Side-chain changes in a minibinder against stalk-specific protein B

A phenylalanine, flanked by glutamine and glycine in a short loop between two strands, lies near the N terminus of stalk-specific protein B from Dictyostelium discoideum. This protein, possibly represented here by a single domain, was the target for a helical minibinder of 91 residues. All structures and binding effects described below came from prediction, and none was measured.

The target sequence was: SFPYQCGPYSCQFGQVCRIDNGVSNCIPINDCHEVSLSTKVVGTWVDGSRGNKRFTQYDITITNNLNTNIKQIYIATDYTLRLRDHSNNSIWNVNLLPNGILTLPSYQPSINAHASFTFGLIIEGTQPANLNVLSVSF

The starting binder was: NFLNLKKLSKKQLKEQLAEARKQLSPKQRKAFDEFKDDFLDVMLKIQNGEEVSEERFEKLEKEIVENDMRILRVMAQMLRYQMRQNQLQQQ

This is the structural model for those sequences.
């Protein structure tokens, strides 16, 4: 990936921009224990009204492993995020930015210490979307 | 606006790809070497605001995902972010 700006630093591919109360640091993704993502299949079905395409509903859970609140998180997506459509019926409880980055919706300003936040996706097929944390601010 | 991507020289991009290659298995390296030049060209075009067809870029993304090249997956996701930014700015 291109390096991306993390305060005064440029994070390389395989790194996460960790912002601890305004102090930026680039850490390897495998060392980012502050936050974890998990995916759960809710259901799968064939939709005759959509050309007999198969769709799968997922719950995606962001878990805050910190003793403090997560104020902001950015999650990268790619072509595997094959949303059924871009309506709130196919992606909800999350903000999908025009550039394809997922972030907390405006009504969810933070994730409390040791809490989780779950959003939903409906995507074509049975393969989960590739989601990777790019930055976390607390 | 949310993520500011740093523009790199061709040499710097080659260095990033060489570092990524070191983390690949021998089988993955063989697959990567088949598309690495095309991937580099796409990286340069995207960061310079030049158009790259969805078909061309998605083909590269599929190679990375299907060969389980996890290090390159993040790089490809950042490139897709930049490509979408380019498309939004061309309106």
């Amino acid at each position: 990936s291109f390096p991306y700006q993390c305060g005064p630093y440029s994070c390389q591919f395989g790194q996460v921009c960790r912002i601890d109360n305004g102090v930026s640091n680039c850490i390897p993704i495998n060392d980012c224990h502050e936050v974890s993502l998990s995916t759960k299949v809710v259901g799968t079905w064939v939709d005759g009204s959509r050309g007999n395409k198969r769709f799968t509903q997922y719950d995606i859970t962001i878990t805050n492993n910190l003793n403090t609140n997560i104020k902001q998180i950015y999650i990268a997506t790619d072509y595997t995020l094959r949303l059924r459509d871009h309506s709130n019926n196919s992606i909800w409880n999350v903000n999908l930015l025009p550039n394809g980055i997922l972030t907390l919706p405006s009504y969810q300003p933070s994730i409390n210490a040791h809490a989780s936040f779950t959003f939903g996706l409906i995507i074509e097929g049975t393969q989960p979307a590739n989601l990777n944390v790019l930055s976390v601010s607390f | 606006n949310f993520l500011n991507l740093k523009k790199l020289s061709k040499k710097q991009l080659k260095e990033q790809l060489a570092e990524a290659r070191k983390q690949l298995s021998p089988k993955q390296r063989k697959a990567f070497d088949e598309f690495k030049d095309d991937f580099l060209d796409v990286m340069l075009k995207i960061q310079n605001g030049e158009e790259v067809s969805e078909e061309r870029f998605e083909k590269l993304e599929k190679e990375i995902v299907e060969n389980d090249m996890r290090i390159l997956r993040v790089m490809a996701q950042m490139l897709r972010y930049q490509m979408r930014q380019n498309q939004l700015q061309q309106q």

The starting binder could not be placed on the target with confidence. Each step altered the best design so far, called the baseline, and was compared with it.

In step 1, the binder containing I71W, in helix 4, was predicted to bind as poorly as the baseline. Neither design had a reliable position on the target, so no contacts could be assigned to the isoleucine or the larger tryptophan. The change was dropped.

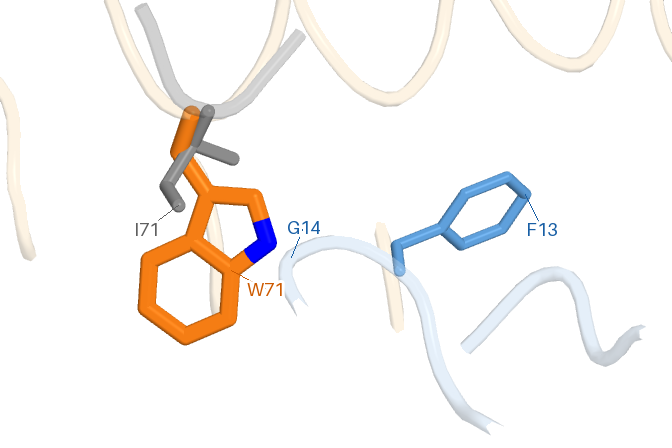
Binder change I71W near target F13 and G14, with the old side chain in gray, the new in orange and target residues in blue. Dashes in these pictures mark polar contacts in a single prediction; some don't hold up in repeat predictions, and the text doesn't count them.

In step 2, predicted affinity after R73K and L79A stood above that of the baseline. A defined complex emerged, with both positions on helix 4: binder A79 rested against target F2, while K73 only grazed target N130. The small alanine may have left room for the phenylalanine ring, although neither change was tested alone. Both were carried forward.

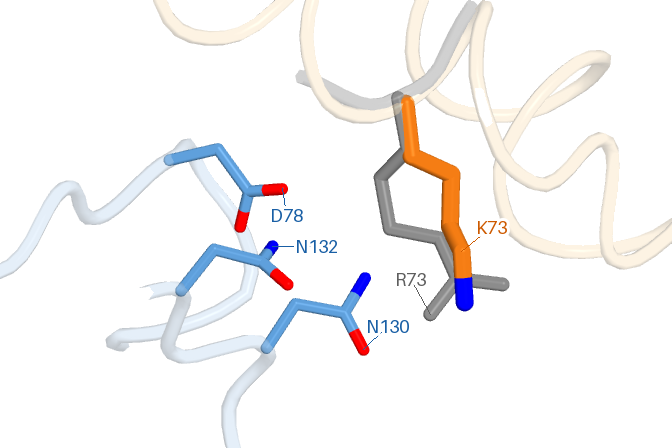
Binder change R73K with target D78, N130 and N132.

In step 3, given L3I, M75Y and Q85L, modelled binding dropped. In the baseline, L3 in the binder's N-terminal loop lay against target Y4 and L134, while on helix 4 M75 met target S1 and F13, and Q85 met target N99. The variant had no dependable placement, leaving the responsible change unknown, and was discarded.

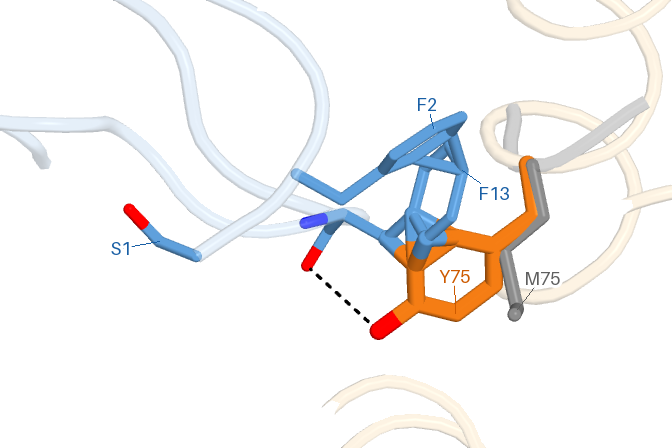
Binder change M75Y with target S1, F2 and F13.

Step 4, S25T, brought essentially no change from the baseline in predicted binding. Neither serine nor threonine at this loop position kept a lasting contact with the target. Contacts shifted elsewhere, with binder A20 reaching target F13 and binder V65 leaving target T80, but serine was retained.

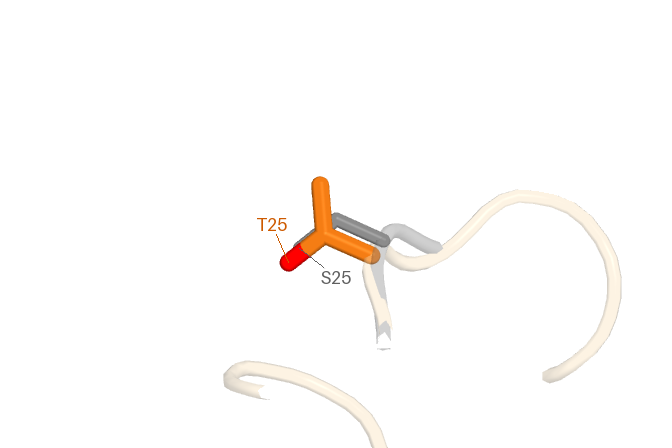
Binder change S25T, with no target residue near enough to be drawn.

In step 5, the V74W and L88V substitutions in helix 4 were roughly neutral for predicted affinity. Binder V74 had skimmed target G14, I29 and N132, and L88 had lain against target P98 and N99. The variant could not be positioned reliably, so contacts did not explain the level result. The baseline stood.

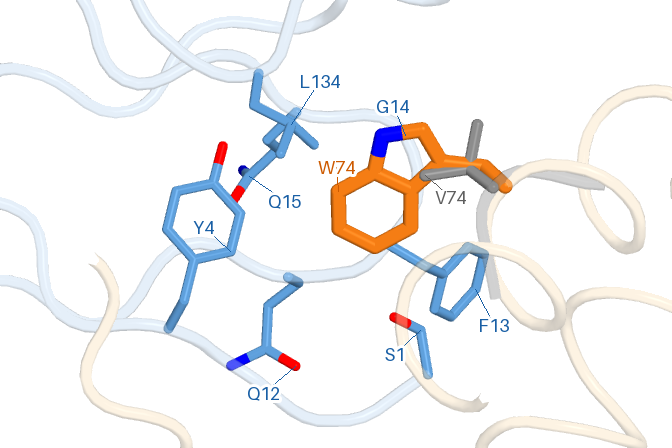
Binder change V74W with target Y4, F13, G14, Q15 and L134.

In step 6, the sequence containing L3V and I71M was predicted to bind more loosely. Binder L3 had sat against target Y4 and L134, and I71 at the edge of target F13 and G14; afterwards there was no credible complex. As in step 3, a β-branched residue may have fitted position 3 less well than leucine, but other changes accompanied it both times. Neither change was kept.

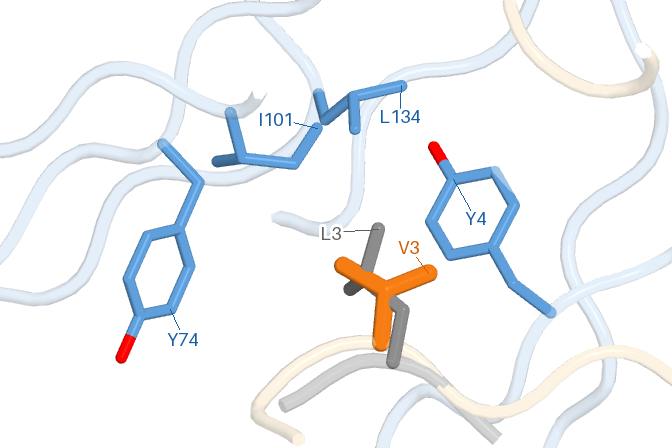
Binder change L3V with target Y4, Y74, I101 and L134.

In step 7, with R70D, Q77S and Y81F in helix 4, computed binding fell. The binder's placement became uncertain. Previously, its R70 had hydrogen-bonded to target N30 and its Y81 had contacted target N99 and I101. Binder Q77 had lain along target A76 to D78, hydrogen-bonding to D78, N132 and the N130 backbone. Serine was probably too short to span that network, though the charge reversal or the lost tyrosine hydroxyl could also have mattered. The set was rejected.

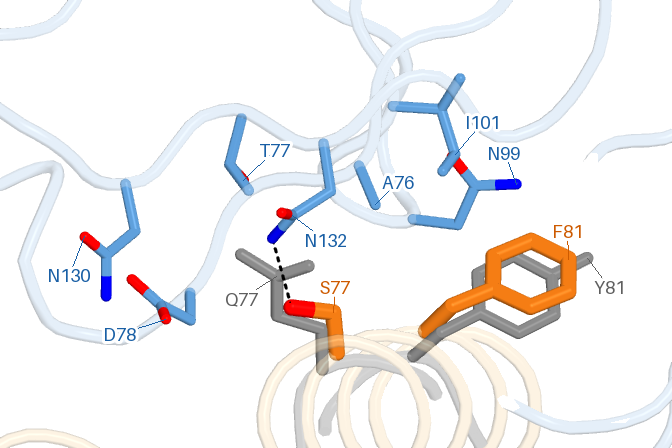
Binder changes Q77S and Y81F with target D78, N99, I101, N130 and N132.

In step 8, expected affinity after F2P, N4H and M75Q exceeded that of the baseline. Binder P2 kept the phenylalanine's contacts with target Y74 and L97 and added I101. Binder H4 preserved a main-chain hydrogen bond to target Q5, which requires no particular side chain. Binder Q75 stayed against target F13 but lost methionine's contact with S1. These modest differences singled out no cause, and all three changes entered the baseline.

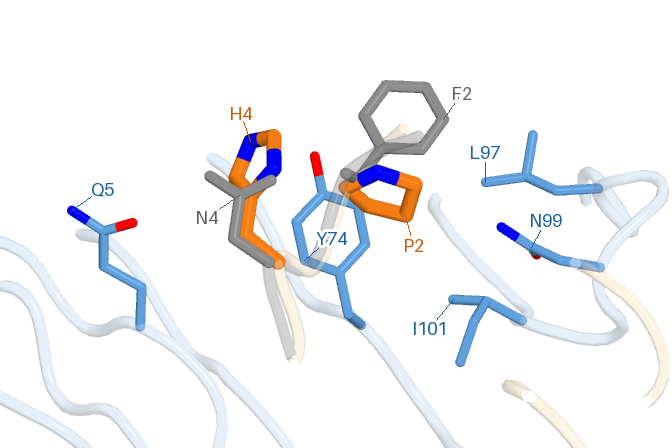
Binder changes F2P and N4H with target Q5, Y74, L97, N99 and I101.

Step 9, R80L with Y81T, was a predicted improvement on the baseline. Both helix 4 positions kept their partners, 80 against target D78 and 81 against target N99 and I101. Elsewhere, binder L3 gained target Y74 and L17 gained target F13, while R84 lost a hydrogen bond to target T77. The smaller side chains may have let the binder settle differently, since the local contacts offered no explanation. Both were adopted.

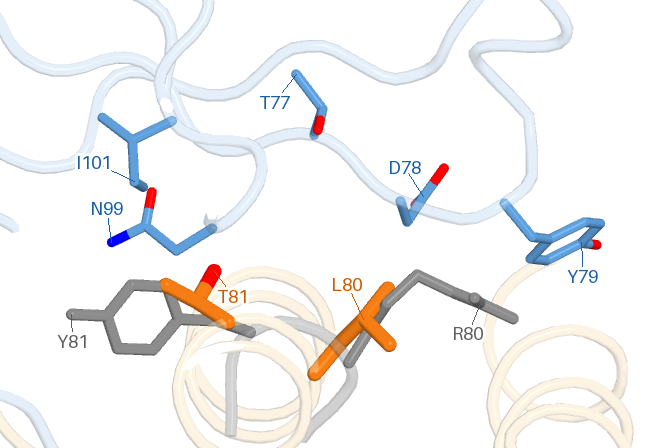
Binder changes Y81T and R80L with target T77, D78, Y79, N99 and I101.

In step 10, the L8M, Q75M and Q85E substitutions probably reduced predicted affinity. In this baseline, binder Q75 lay against target F2, Q12 and F13 and hydrogen-bonded to the backbone of Q12 and G14. Methionine, lacking the amide, merely contacted target S1 and F13, which suggested a cost in lost polar bonds. Binder M8, in the N-terminal loop, made fuller contact with target S1 and reached P3, and E85 retained a hydrogen bond to target N99. None was carried forward.

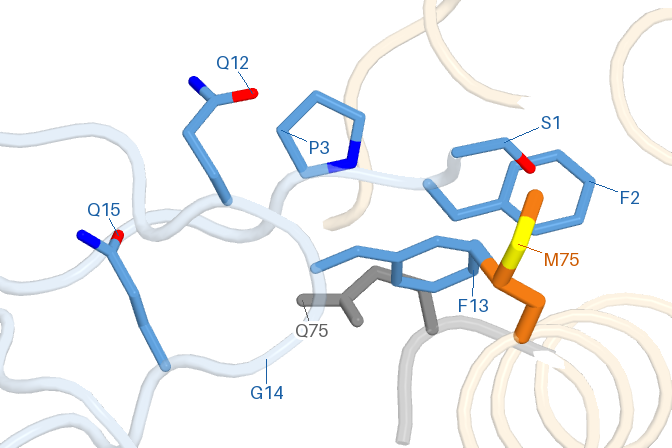
Binder change Q75M with target S1, F2, Q12, F13 and G14.

In step 11, the sequence containing N1Q and I71M was modelled as binding about as tightly as the baseline. Binder N1 had only brushed target N99 and I101, whereas Q1 hydrogen-bonded through its backbone to target Y74. Binder M71 lost isoleucine's packing on target F13 and its main-chain bond to G14, remaining only lightly against G14 and I29. Gains and losses may have cancelled, and the baseline was unchanged.

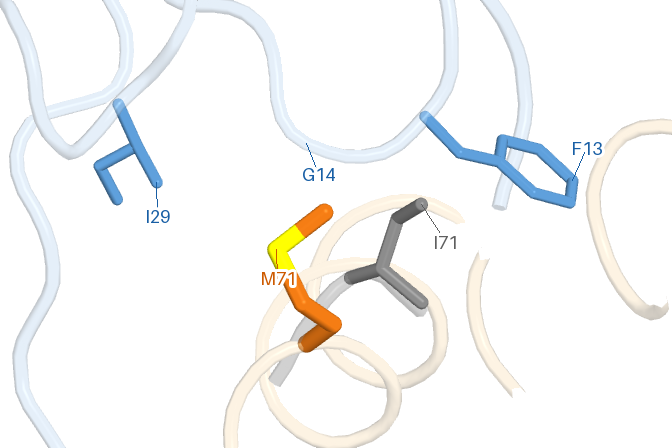
Binder change I71M with target F13, G14 and I29.

In step 12, computed affinity after N1M and L17Y stood far below that of the baseline. No trustworthy complex remained. Binder N1 had been peripheral, but L17, in helix 1, had pressed on target F13, where a larger, more polar tyrosine may have fitted badly. The two effects were not separated, and both changes were discarded.

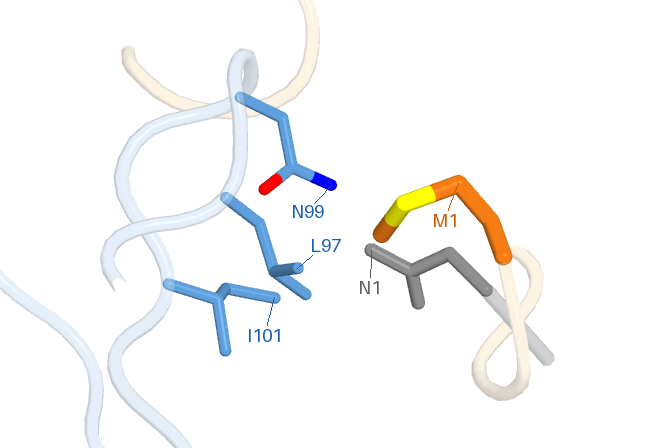
Binder change N1M with target L97, N99 and I101.

In step 13, given Q16H in helix 1, predicted binding probably declined. The binder's glutamine had hydrogen-bonded to target Q12, whereas histidine lay against Q12 and F13 without that bond. Binder L3 also left target Y74 and L134, and H4 lost its main-chain bond to target Q5. The new packing apparently did not repay these losses, and glutamine stayed.

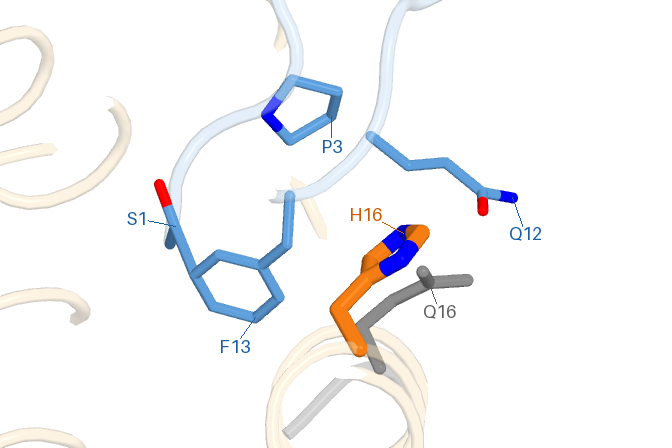
Binder change Q16H with target S1, P3, Q12 and F13.

Step 14, K73F with Q77Y, was a large predicted regression from the baseline. Binder K73 had scarcely reached target N132, but Q77 had made its hydrogen bonds to target D78, N132 and the N130 backbone. The variant lacked a dependable placement and was rejected. Together with step 7, this suggested that neither a short nor an aromatic hydroxyl side chain could replace the amide, although position 77 was never changed alone.

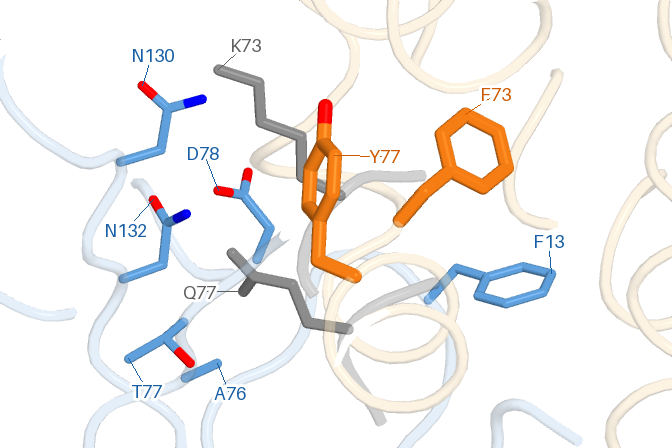
Binder changes Q77Y and K73F with target F13, A76, T77, D78, N130 and N132.

In step 15, the A79L, T81F and M83F substitutions greatly reduced modelled affinity. Binder A79 had faced target F2, T81 had met target N99 and I101, and M83 had no persistent partner. With all three enlarged, the binder could no longer be placed with confidence. Crowding of target F2 by the restored leucine would agree with step 2, but either new phenylalanine could have contributed. None was kept.

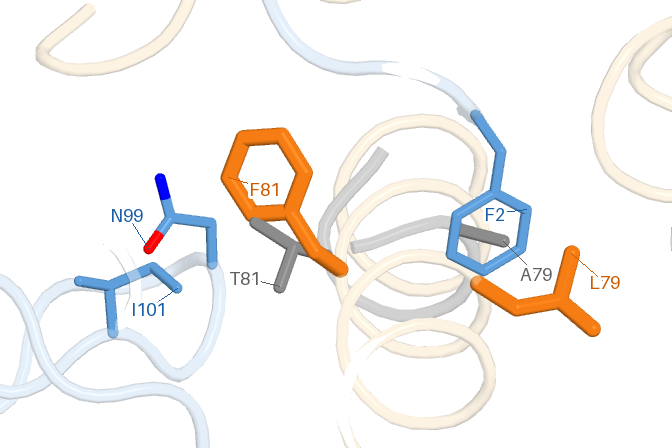
Binder changes T81F and A79L with target F2, N99 and I101.

In step 16, the sequence containing L17F, I71T and Q75F was expected to bind more loosely. All three positions had bordered target F13. Binder F17 lost steady contact with the target, and T71 only grazed F13, without the main-chain bond to G14. Binder F75 still met target F2 and F13, but its ring could not supply glutamine's hydrogen bonds. Added aromatic surface seemed a poor exchange for the earlier fit, and the baseline remained.

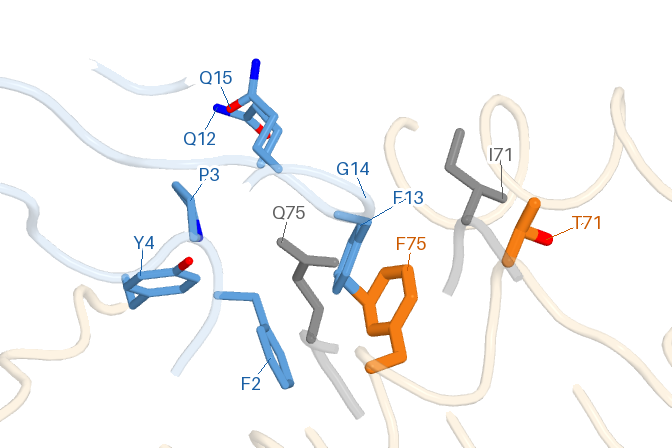
Binder changes Q75F and I71T with target F2, Q12, F13, G14 and Q15.

In step 17, predicted affinity after T81H stood above that of the baseline. Threonine had rested on target N99 and I101. Histidine lay against target A76, T77, G100 and I101 and hydrogen-bonded to the backbone of T77 and N99. Its compact ring, able both to donate and to accept hydrogen bonds, appeared to bridge two target loops. The gain belonged to this change alone, and it was adopted.

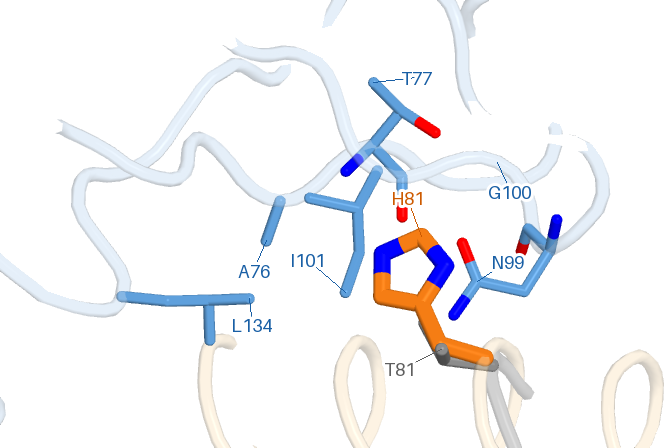
Binder change T81H with target A76, T77, N99, G100 and I101.

In step 18, given K62R, L80R and Q89A, computed binding rose. Binder R80 kept leucine's contact with target D78 and extended to Y79. In helix 3, R62 lay on target Y79 as lysine had, still near the like charge of target R82, while position 89 had no regular partner in either form. Binder I46 and Q82 both gained contact with target F2. Arginine plausibly suited the acidic and aromatic pair D78 and Y79, but its removal had accompanied a gain in step 9, so it could not take the credit. All three changes were kept.

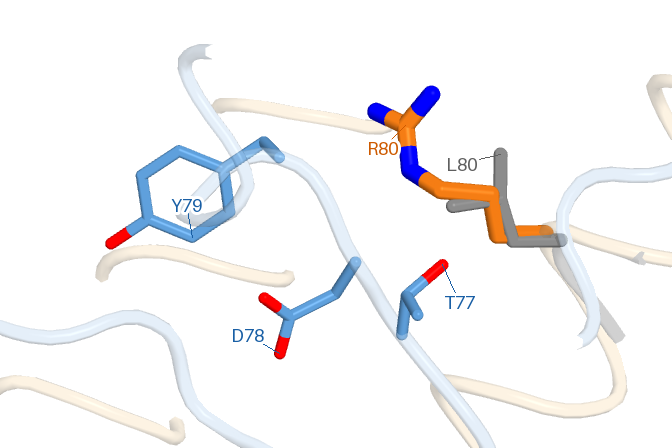
Binder change L80R with target T77, D78 and Y79.

The design from step 18 was the best overall, with a confidently modelled interface and predicted binding far better than at the start. It carried F2P, N4H, K62R, R73K, M75Q, L79A, Y81H and Q89A, position 80 having returned to arginine.

Its sequence was: NPLHLKKLSKKQLKEQLAEARKQLSPKQRKAFDEFKDDFLDVMLKIQNGEEVSEERFEKLEREIVENDMRILKVQAQMARHQMRQNQLAQQ

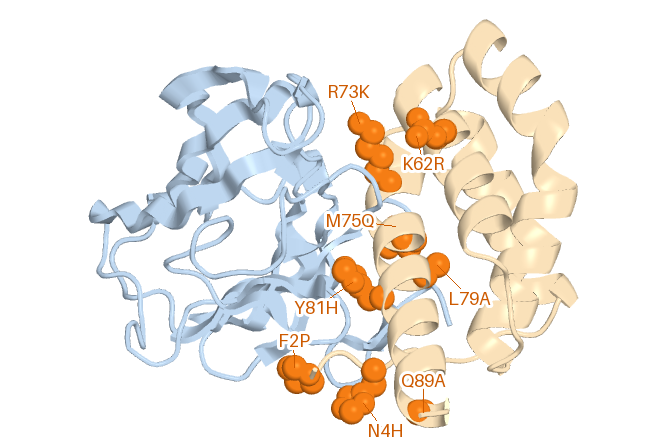
The final complex, with the target in pale blue, the binder in pale orange and side chains that differ from the start as orange spheres.

Taken together, the predictions favored a binder that surrounded the target's two N-terminal phenylalanines with mostly aliphatic side chains. Binder L13, L17, A20, M43, I71 and L72, along with F39, enclosed target F13, while M43, I46 and the small A79 helped accommodate target F2. Binder L3 and M78 covered target Y4 and L134, with P2 on target Y74. Further along the site, binder R62 and R80 lay against target Y79, and E58 formed a salt bridge with target R82.

Where the target offered backbone and polar groups, the predictions favored side chains that could both pack and hydrogen-bond: glutamine at binder positions 16 and 75 for the loop around target F13, glutamine at 77 for target D78, N130 and N132, and histidine at 81 between target T77 and N99. Of these, only positions 16 and 81 were tested singly, and the result at 16 was uncertain. On the evidence of combined changes, the predictions disfavored β-branched residues at binder position 3, leucine at 79, loss of the amide at 75 or 77, and aromatic rings at 17, 75 or 77.